The surface this nanobody covers is mostly helical, a mix of hydrophobic and charged side chains on holo-[acyl-carrier-protein] synthase from Carboxydothermus. All structures and binding effects here are computed, not measured.

Target: MYSSGIDIVDVLRIKKLHERFGERFLHKIYTKGELEYAFSTKEPYLRLAARFAAKEAAAKALGTGIGKVNFKDIEVVLGTDGPELIFHGYAAKIFQEKGFTGKSLSLSHEKKVAVAICVMWRD

Starting nanobody: QVQLVESGGGLVQAGDSLRLSCAASGRVFNSGDLGWFRQAPGKERERVASIYPTIDLSDYADSVKGRFTISRDNAKRTLYLQMNTLKPEDTAVYYCAAKRYRGPAYWGQGTQVTVSS

Structure prediction before any mutation:
Amino acid sequence: MYSSGIDIVDVLRIKKLHERFGERFLHKIYTKGELEYAFSTKEPYLRLAARFAAKEAAAKALGTGIGKVNFKDIEVVLGTDGPELIFHGYAAKIFQEKGFTGKSLSLSHEKKVAVAICVMWRD
Amino acid sequence: QVQLVESGGGLVQAGDSLRLSCAASGRVFNSGDLGWFRQAPGKERERVASIYPTIDLSDYADSVKGRFTISRDNAKRTLYLQMNTLKPEDTAVYYCAAKRYRGPAYWGQGTQVTVSS
Repeated sequence: MYSSGIDIVDVLRIKKLHERFGERFLHKIYTKGELEYAFSTKEPYLRLAARFAAKEAAAKALGTGIGKVNFKDIEVVLGTDGPELIFHGYAAKIFQEKGFTGKSLSLSHEKKVAVAICVMWRD
Repeated sequence: QVQLVESGGGLVQAGDSLRLSCAASGRVFNSGDLGWFRQAPGKERERVASIYPTIDLSDYADSVKGRFTISRDNAKRTLYLQMNTLKPEDTAVYYCAAKRYRGPAYWGQGTQVTVSS
């Protein structure tokens, strides 16, 4: 038994949201670690868009969407084999309540868009 | 279907309230950031309020902050502007807009709000 979510994010949308809302946008959506990673390069908006897409994709796979699950409840970290998800708060609760035993994240991006897919499973 | 239709305008007295509505097609309602703009005679169109639903943030022009509230009803695909404590300076044609990040914005035809002193 598995569940999946996919999301596509326009990098320009993320750039415009940052320009519009500044720190309010960044601190509502991203963890400190995600911001440190994104802004360690000259092109932070690809990284920010990928994390946004990952959070949306994971929320879809959980079956909730973003709402009760906050953006920060879904954190993207870099593992040894690429990006991984860490769930906090309500996202962690729902993941456990649904009996999921594993999860996987894959990210891809081009100059204009980022794509994320999240797959979750239970036996 | 790319349509935005405003309603709820009219003539009111200073201090009154009005609520504007904007009916949108599903494609337009979900295509980008939603907002209200206004244009008084002889002036440039100015932003009044915007809502960014995926991130749950709203923004207001300084001249309306604390008096106007933007909101939406996803089931009805309707955007609202609650306008309280109206002033003669709020007299304008009010437009609903869906601003896309790529391509042209969608605009309604506008609804007149007139506030008499």

Residues are numbered sequentially along each chain, not by an antibody scheme. The starting design, which the model cannot place reliably on the target, is the current lead until another ranks higher.

## Trial 1: position 101

Changing tyrosine 101 to phenylalanine, in the binder's CDR3 loop, is predicted to stabilize the complex. The nanobody now takes a defined position, with Phe101 against the target's Asp10, Leu12, Arg13 and Lys16. Only a hydroxyl is removed, which suggests that the carbon-rich parts of those side chains prefer a nonpolar neighbor. This becomes the current lead.

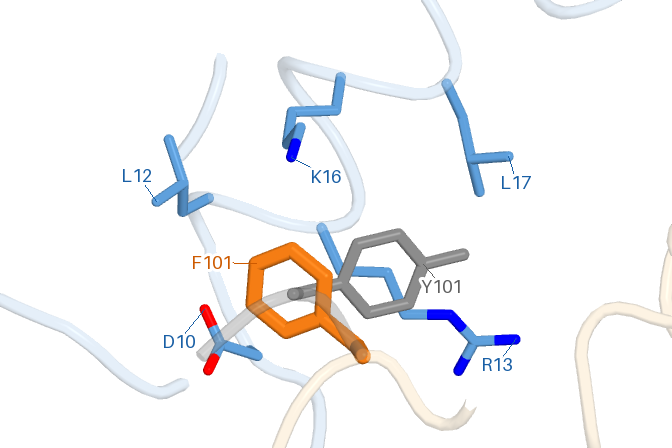
Tyrosine 101 to phenylalanine, with the old side chain gray, the new one orange, and target Asp10, Leu12, Arg13, Lys16 and Leu17 blue. Dashes in these pictures mark polar contacts in a single prediction; a bond that most other predictions lack is treated as absent in the text.

## Trial 2: positions 31, 52 and 57

Serine 31 to asparagine, tyrosine 52 to glycine and leucine 57 to isoleucine together rank far lower, with no reliable placement. In the current lead's CDR2, Tyr52 rests on target Leu17 and Phe21, and Leu57 on Phe21, Arg24, Phe25 and Lys28; Ser31 in CDR1 has no steady partner. Removing a ring and moving a branch point may spoil that packing.

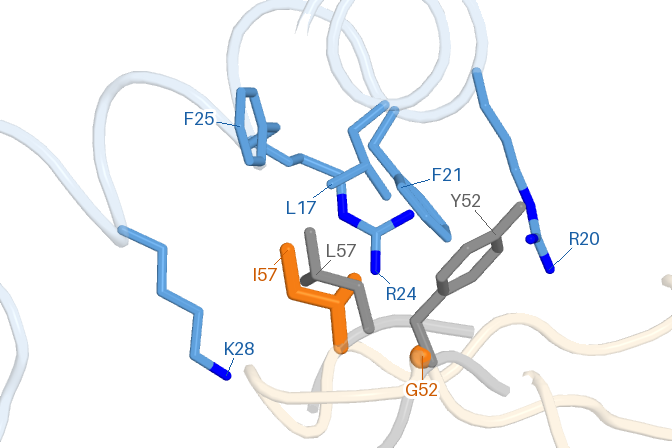
Leucine 57 to isoleucine and tyrosine 52 to glycine, near target Leu17, Phe21 and Phe25.

## Trial 3: positions 56, 58 and 59

With aspartate 56 to valine, serine 58 to arginine and aspartate 59 to tryptophan, the design is far less likely to bind, by the model, and its position becomes uncertain. Binder Asp56 and Asp59 otherwise form salt bridges with target Lys28 and Arg20, while Ser58 has a backbone hydrogen bond with Arg24. Losing acids and adding a positive charge probably suits these basic partners poorly.

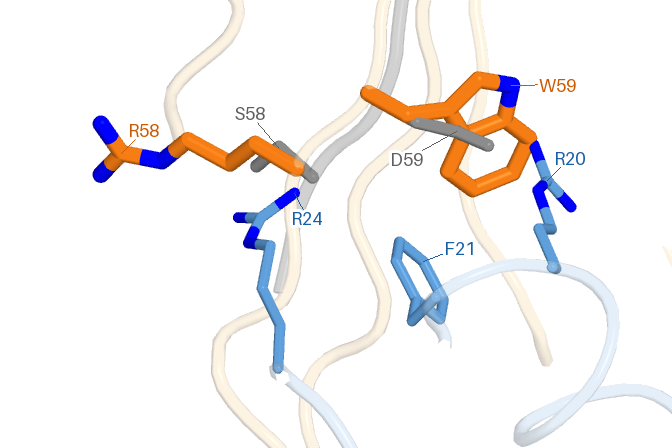
Aspartate 59 to tryptophan and serine 58 to arginine, overlaid on the earlier pose beside target Arg20, Phe21 and Arg24.

## Trial 4: positions 54, 59 and 102

Threonine 54 to alanine, aspartate 59 to glutamate and arginine 102 to glycine are expected to hurt badly. No dependable complex emerges. Binder Thr54 only grazes the target, but Arg102 pairs with target Asp10, which glycine cannot do. Glutamate keeps the charge facing target Arg20 while lengthening its reach. The separate effects cannot be untangled.

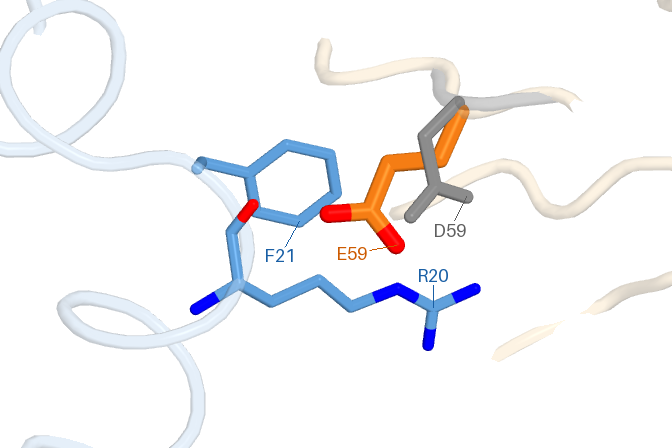
Aspartate 59 to glutamate, overlaid on the earlier pose beside target Arg20 and Phe21.

## Trial 5: positions 54 and 57

A far weaker binder is expected from threonine 54 to leucine with leucine 57 to lysine. The model finds no convincing fit. Lysine brings a positive charge to where Leu57 meets target Phe21, Phe25, Arg24 and Lys28, plausibly trading hydrophobic packing for repulsion. The larger Leu54 may contribute too.

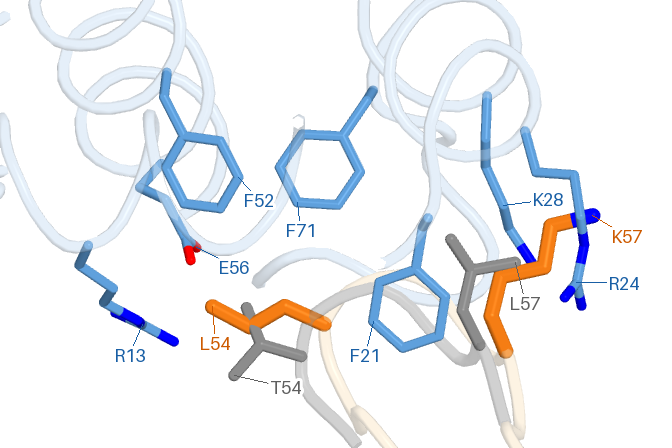
Leucine 57 to lysine and threonine 54 to leucine, overlaid on the earlier pose near target Phe21, Arg24, Lys28 and Phe52.

## Trial 6: positions 55 and 101

Combining isoleucine 55 to valine with phenylalanine 101 to tyrosine ranks lower. Val55 keeps isoleucine's contacts with target Leu17, Phe25, Ile29 and Phe52 but no longer reaches Phe21. Tyr101 packs against target Arg13 alone. Binder Thr54 gains a hydrogen bond to that arginine, while Asp33 and Ser50 lose target Arg20 and Ser58 loses Arg24. The reduced packing at 101 is consistent with an unwelcome hydroxyl.

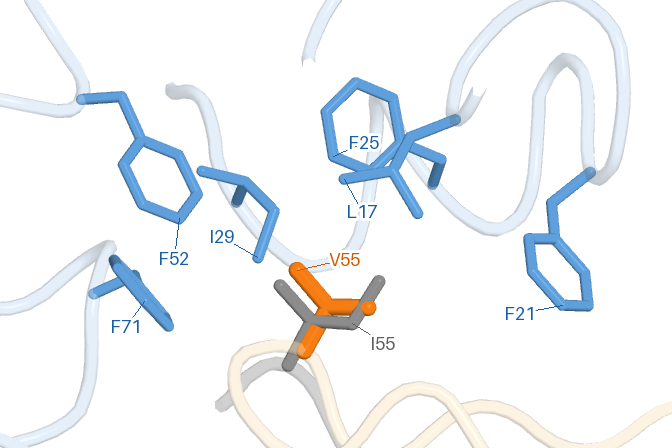
Isoleucine 55 to valine among target Leu17, Phe21, Phe25, Ile29 and Phe52.

## Trial 7: position 102

Arginine 102 to serine is predicted to destabilize the complex severely, leaving no trustworthy placement. Serine is too short and uncharged to replace the salt bridge with target Asp10. Because this change comes alone, it isolates Arg102 and suggests that the ion pair is an anchor.

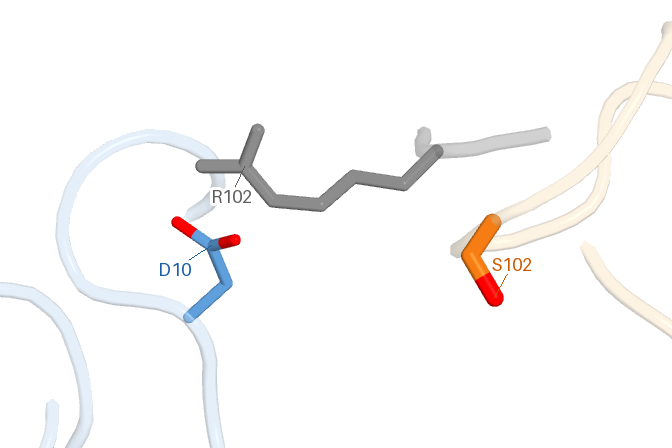
Arginine 102 to serine, overlaid on the earlier pose beside target Asp10.

## Trial 8: positions 55 and 101

Isoleucine 55 to valine with phenylalanine 101 to leucine ranks about level with the current lead, which stays. Leu101 retains phenylalanine's partners, while Val55 again loses target Phe21, and binder Asp33 and Ser50 release Arg20. This variant differs from trial 6 only at 101, so nonpolar character there seems to matter more than an aromatic ring.

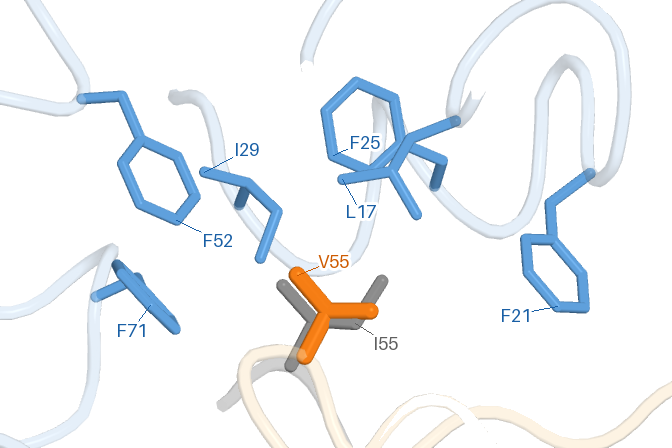
Isoleucine 55 to valine beside target Leu17, Phe21, Phe25, Ile29 and Phe52.

## Trial 9: positions 57 and 58

Leucine 57 to tyrosine and serine 58 to phenylalanine make binding much less likely, by the model. The nanobody has no settled position. Bulky rings may crowd the spot where Leu57 fits against target Phe21 and Phe25, and disturb Ser58's backbone hydrogen bond with target Arg24.

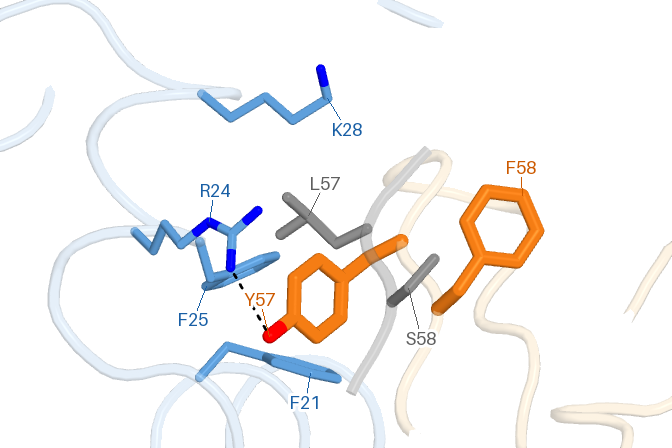
Leucine 57 to tyrosine and serine 58 to phenylalanine, with target Phe21, Arg24, Phe25 and Lys28.

## Trial 10: positions 101 and 102

Phenylalanine 101 to tyrosine plus arginine 102 to glycine ranks far lower, without a credible bound arrangement. The pair restores the hydroxyl near target Leu12 and Arg13 and removes the charge that meets Asp10. Trials 1 and 7 give reason to suspect both.

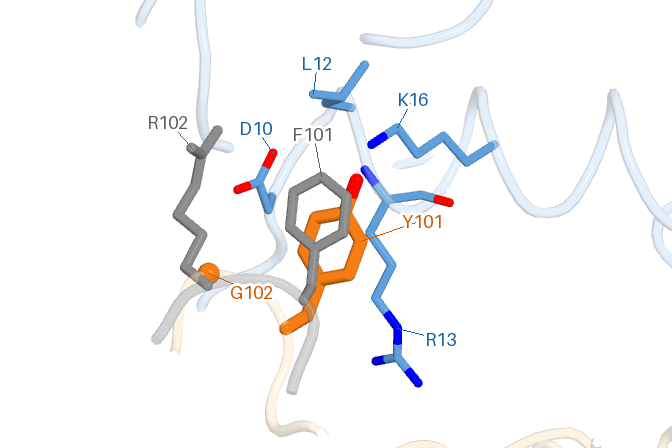
Phenylalanine 101 to tyrosine and arginine 102 to glycine, with target Asp10, Leu12, Arg13 and Lys16.

## Trial 11: position 54

Threonine 54 to tryptophan is expected to hurt greatly. Thr54 brushes target Arg13, Phe52, Glu56 and Phe71, whereas the tryptophan variant cannot be placed with confidence. Light contact can signal spare room, but apparently not enough for a double ring.

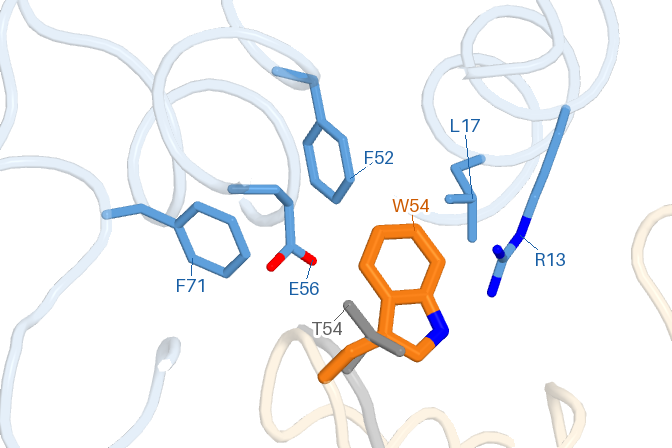
Threonine 54 to tryptophan near target Arg13, Phe52, Glu56 and Phe71.

## Trial 12: positions 52 and 56

Tyrosine 52 to aspartate with aspartate 56 to glycine is expected to give a weaker binder. The short Asp52 hardly reaches target Leu17 and Phe21, where tyrosine packs. Gly56 loses both the salt bridge and the backbone hydrogen bond with target Lys28. Either change could explain the decline.

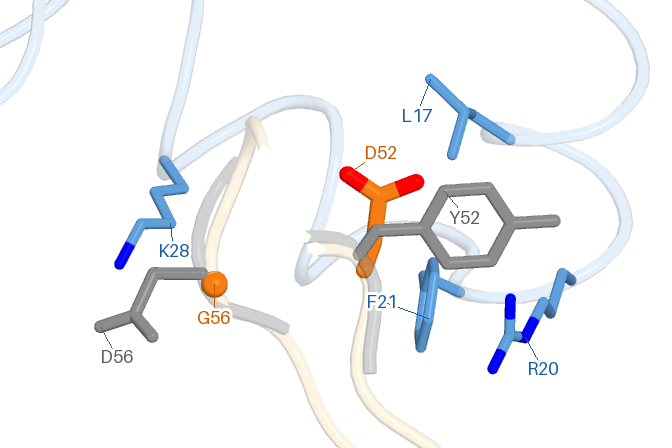
Tyrosine 52 to aspartate and aspartate 56 to glycine, with target Leu17, Phe21 and Lys28.

## Trial 13: positions 54 and 55

Threonine 54 to isoleucine and isoleucine 55 to valine are expected to help, and both enter the current lead. Ile54 packs against target Arg13 and Phe52, which threonine only skims. Val55 keeps its hydrophobic neighbors except Phe21. Binder Asp33 switches from target Arg20 to Arg13, and Ser50 loses its bond to Arg20. Earlier Val55 variants bring no gain, so better filling at 54 is the likelier cause, though it is not tested alone.

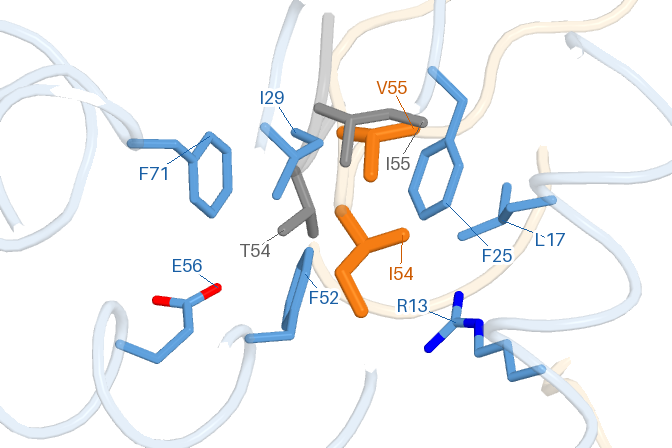
Isoleucine 55 to valine and threonine 54 to isoleucine, among target Arg13, Leu17, Phe25, Ile29 and Phe52.

## Trial 14: positions 55, 59 and 101

Together, valine 55 to phenylalanine, aspartate 59 to tyrosine and phenylalanine 101 to tyrosine are predicted to destabilize the complex greatly. No clear placement survives. Possible causes are overfilling the hollow by target Phe25 and Ile29, losing the salt bridge to Arg20, and returning the hydroxyl to 101.

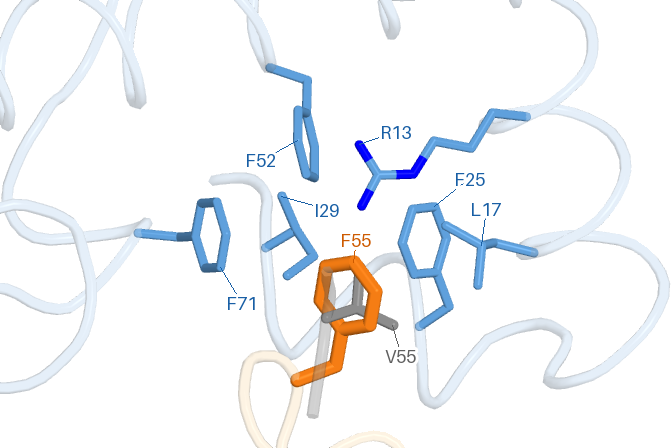
Valine 55 to phenylalanine among target Leu17, Phe25, Ile29 and Phe52.

## Trial 15: positions 52 and 58

The design with tyrosine 52 to leucine and serine 58 to leucine ranks far lower. Leu52 adds contact with target Phe25 but lacks the hydrogen bond to Arg20 that Tyr52 makes in the current lead. Leu58 preserves the backbone bond with target Arg24. The nanobody shifts: its Asp33, Arg47 and Ile54 find new packing, but Ile54 leaves target Arg13, and Val55 leaves Leu17 and Phe25. The new contacts apparently do not repay those losses.

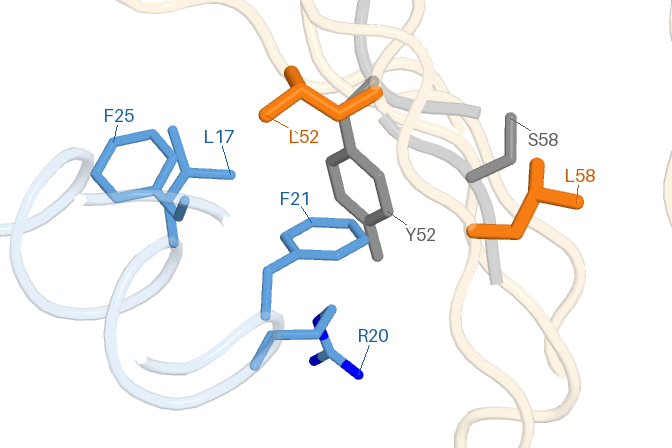
Tyrosine 52 to leucine and serine 58 to leucine, with target Leu17, Arg20, Phe21 and Phe25.

## Trial 16: positions 52, 53 and 100

Tyrosine 52 to glutamate, proline 53 to alanine and arginine 100 to glutamate are expected to make a far stronger binder, which becomes the current lead. Glu52 gives up the hydrogen bond to target Arg20 but forms a salt bridge with Arg13, still packing against Leu17 and Phe21. Binder Asp33 returns from Arg13 to Arg20.

Glutamate's extra methylene may allow the packing that aspartate misses in trial 12. Positions 53 and 100 have no steady target contact before or after, so contacts cannot explain any part they play. Loop flexibility or overall charge might, and the credit belongs to the set.

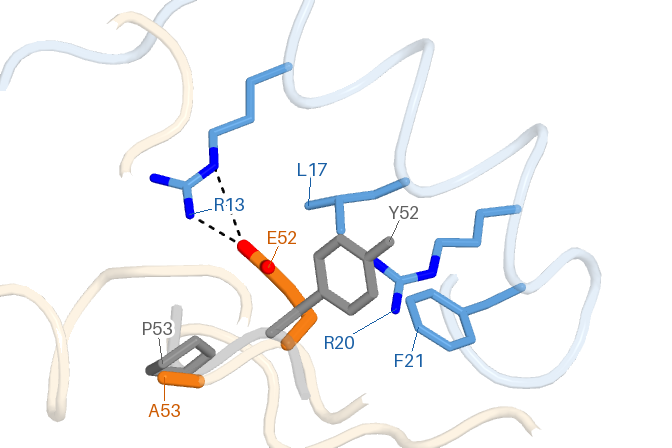
Tyrosine 52 to glutamate and proline 53 to alanine, with target Arg13, Leu17, Arg20 and Phe21.

## Trial 17: position 55

After valine 55 to tyrosine, binding is far less likely, by the model, and no firm position is found. Valine sits among target Leu17, Phe25, Ile29 and Phe52, a hollow probably too tight and nonpolar for a large ring bearing a hydroxyl.

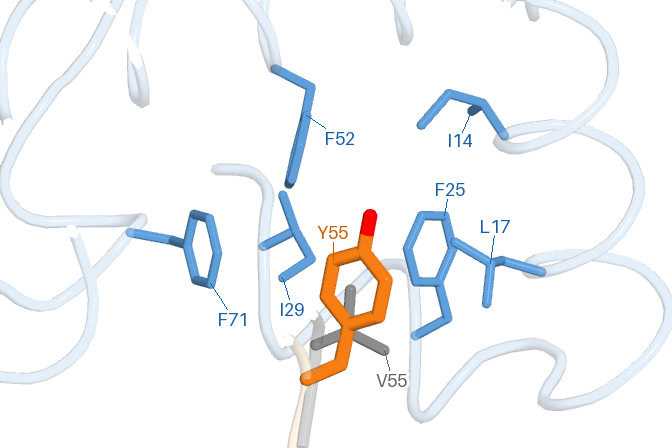
Valine 55 to tyrosine among target Ile14, Leu17, Phe25, Ile29 and Phe52.

## Trial 18: positions 33, 55 and 102

Aspartate 33 to glutamate, valine 55 to threonine and arginine 102 to proline rank far lower. Glu33 still pairs with target Arg20, to which binder Ser50 regains a hydrogen bond. However, the more polar Thr55 loses target Leu17, and Pro102 loses Asp10. Binder Glu52 also parts from target Phe21, and Asp56 from Lys28. The missing Arg102 is a likely contributor, given trial 7.

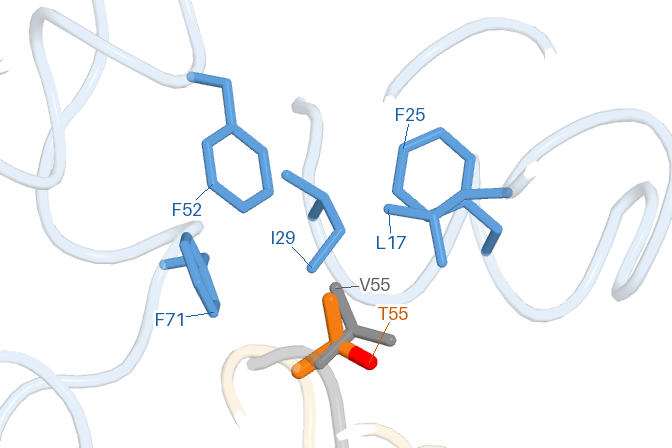
Valine 55 to threonine among target Leu17, Phe25, Ile29 and Phe52.

## The best design and what the target wants

The design from trial 16 is best overall, ranking far above the start with a confidently predicted interface. It carries forward Glu52, Ala53, Ile54, Val55, Glu100 and Phe101.

Final nanobody: QVQLVESGGGLVQAGDSLRLSCAASGRVFNSGDLGWFRQAPGKERERVASIEAIVDLSDYADSVKGRFTISRDNAKRTLYLQMNTLKPEDTAVYYCAAKEFRGPAYWGQGTQVTVSS

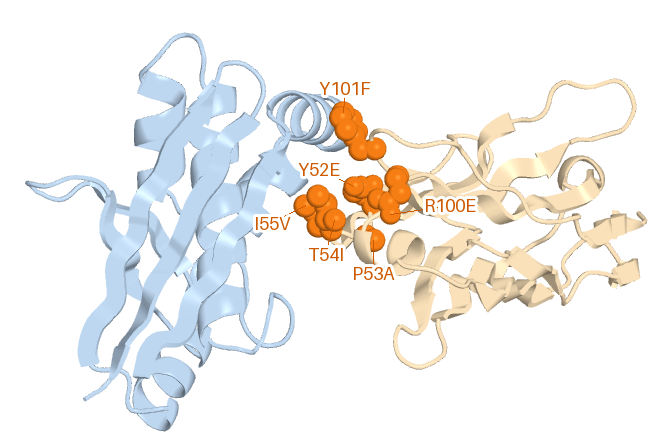
The whole final complex, with the target pale blue, the binder pale orange, and side chains that differ from the start as orange spheres.

The predictions favor a CDR2 core of moderately sized aliphatic side chains: isoleucine at 54 against target Arg13 and Phe52, valine or isoleucine at 55 in the hydrophobic hollow, and leucine at 57 against Phe21 and Phe25. In CDR3, they favor phenylalanine or leucine at 101.

Around that core they favor complementary charges. Binder Glu52 meets target Arg13, Asp33 and Asp59 meet Arg20, Asp56 meets Lys28, and Arg102 meets Asp10. Backbone hydrogen bonds link binder Ser31 to target Arg13, Val55 and Asp56 to Lys28, and Ser58 to Arg24.

The clearest predicted penalties come from tryptophan at 54, tyrosine at 55 or 101, and replacing Arg102. Combined changes also argue, less directly, against removing the acids at 56 and 59 or putting bulky rings or positive charges at 57 and 58.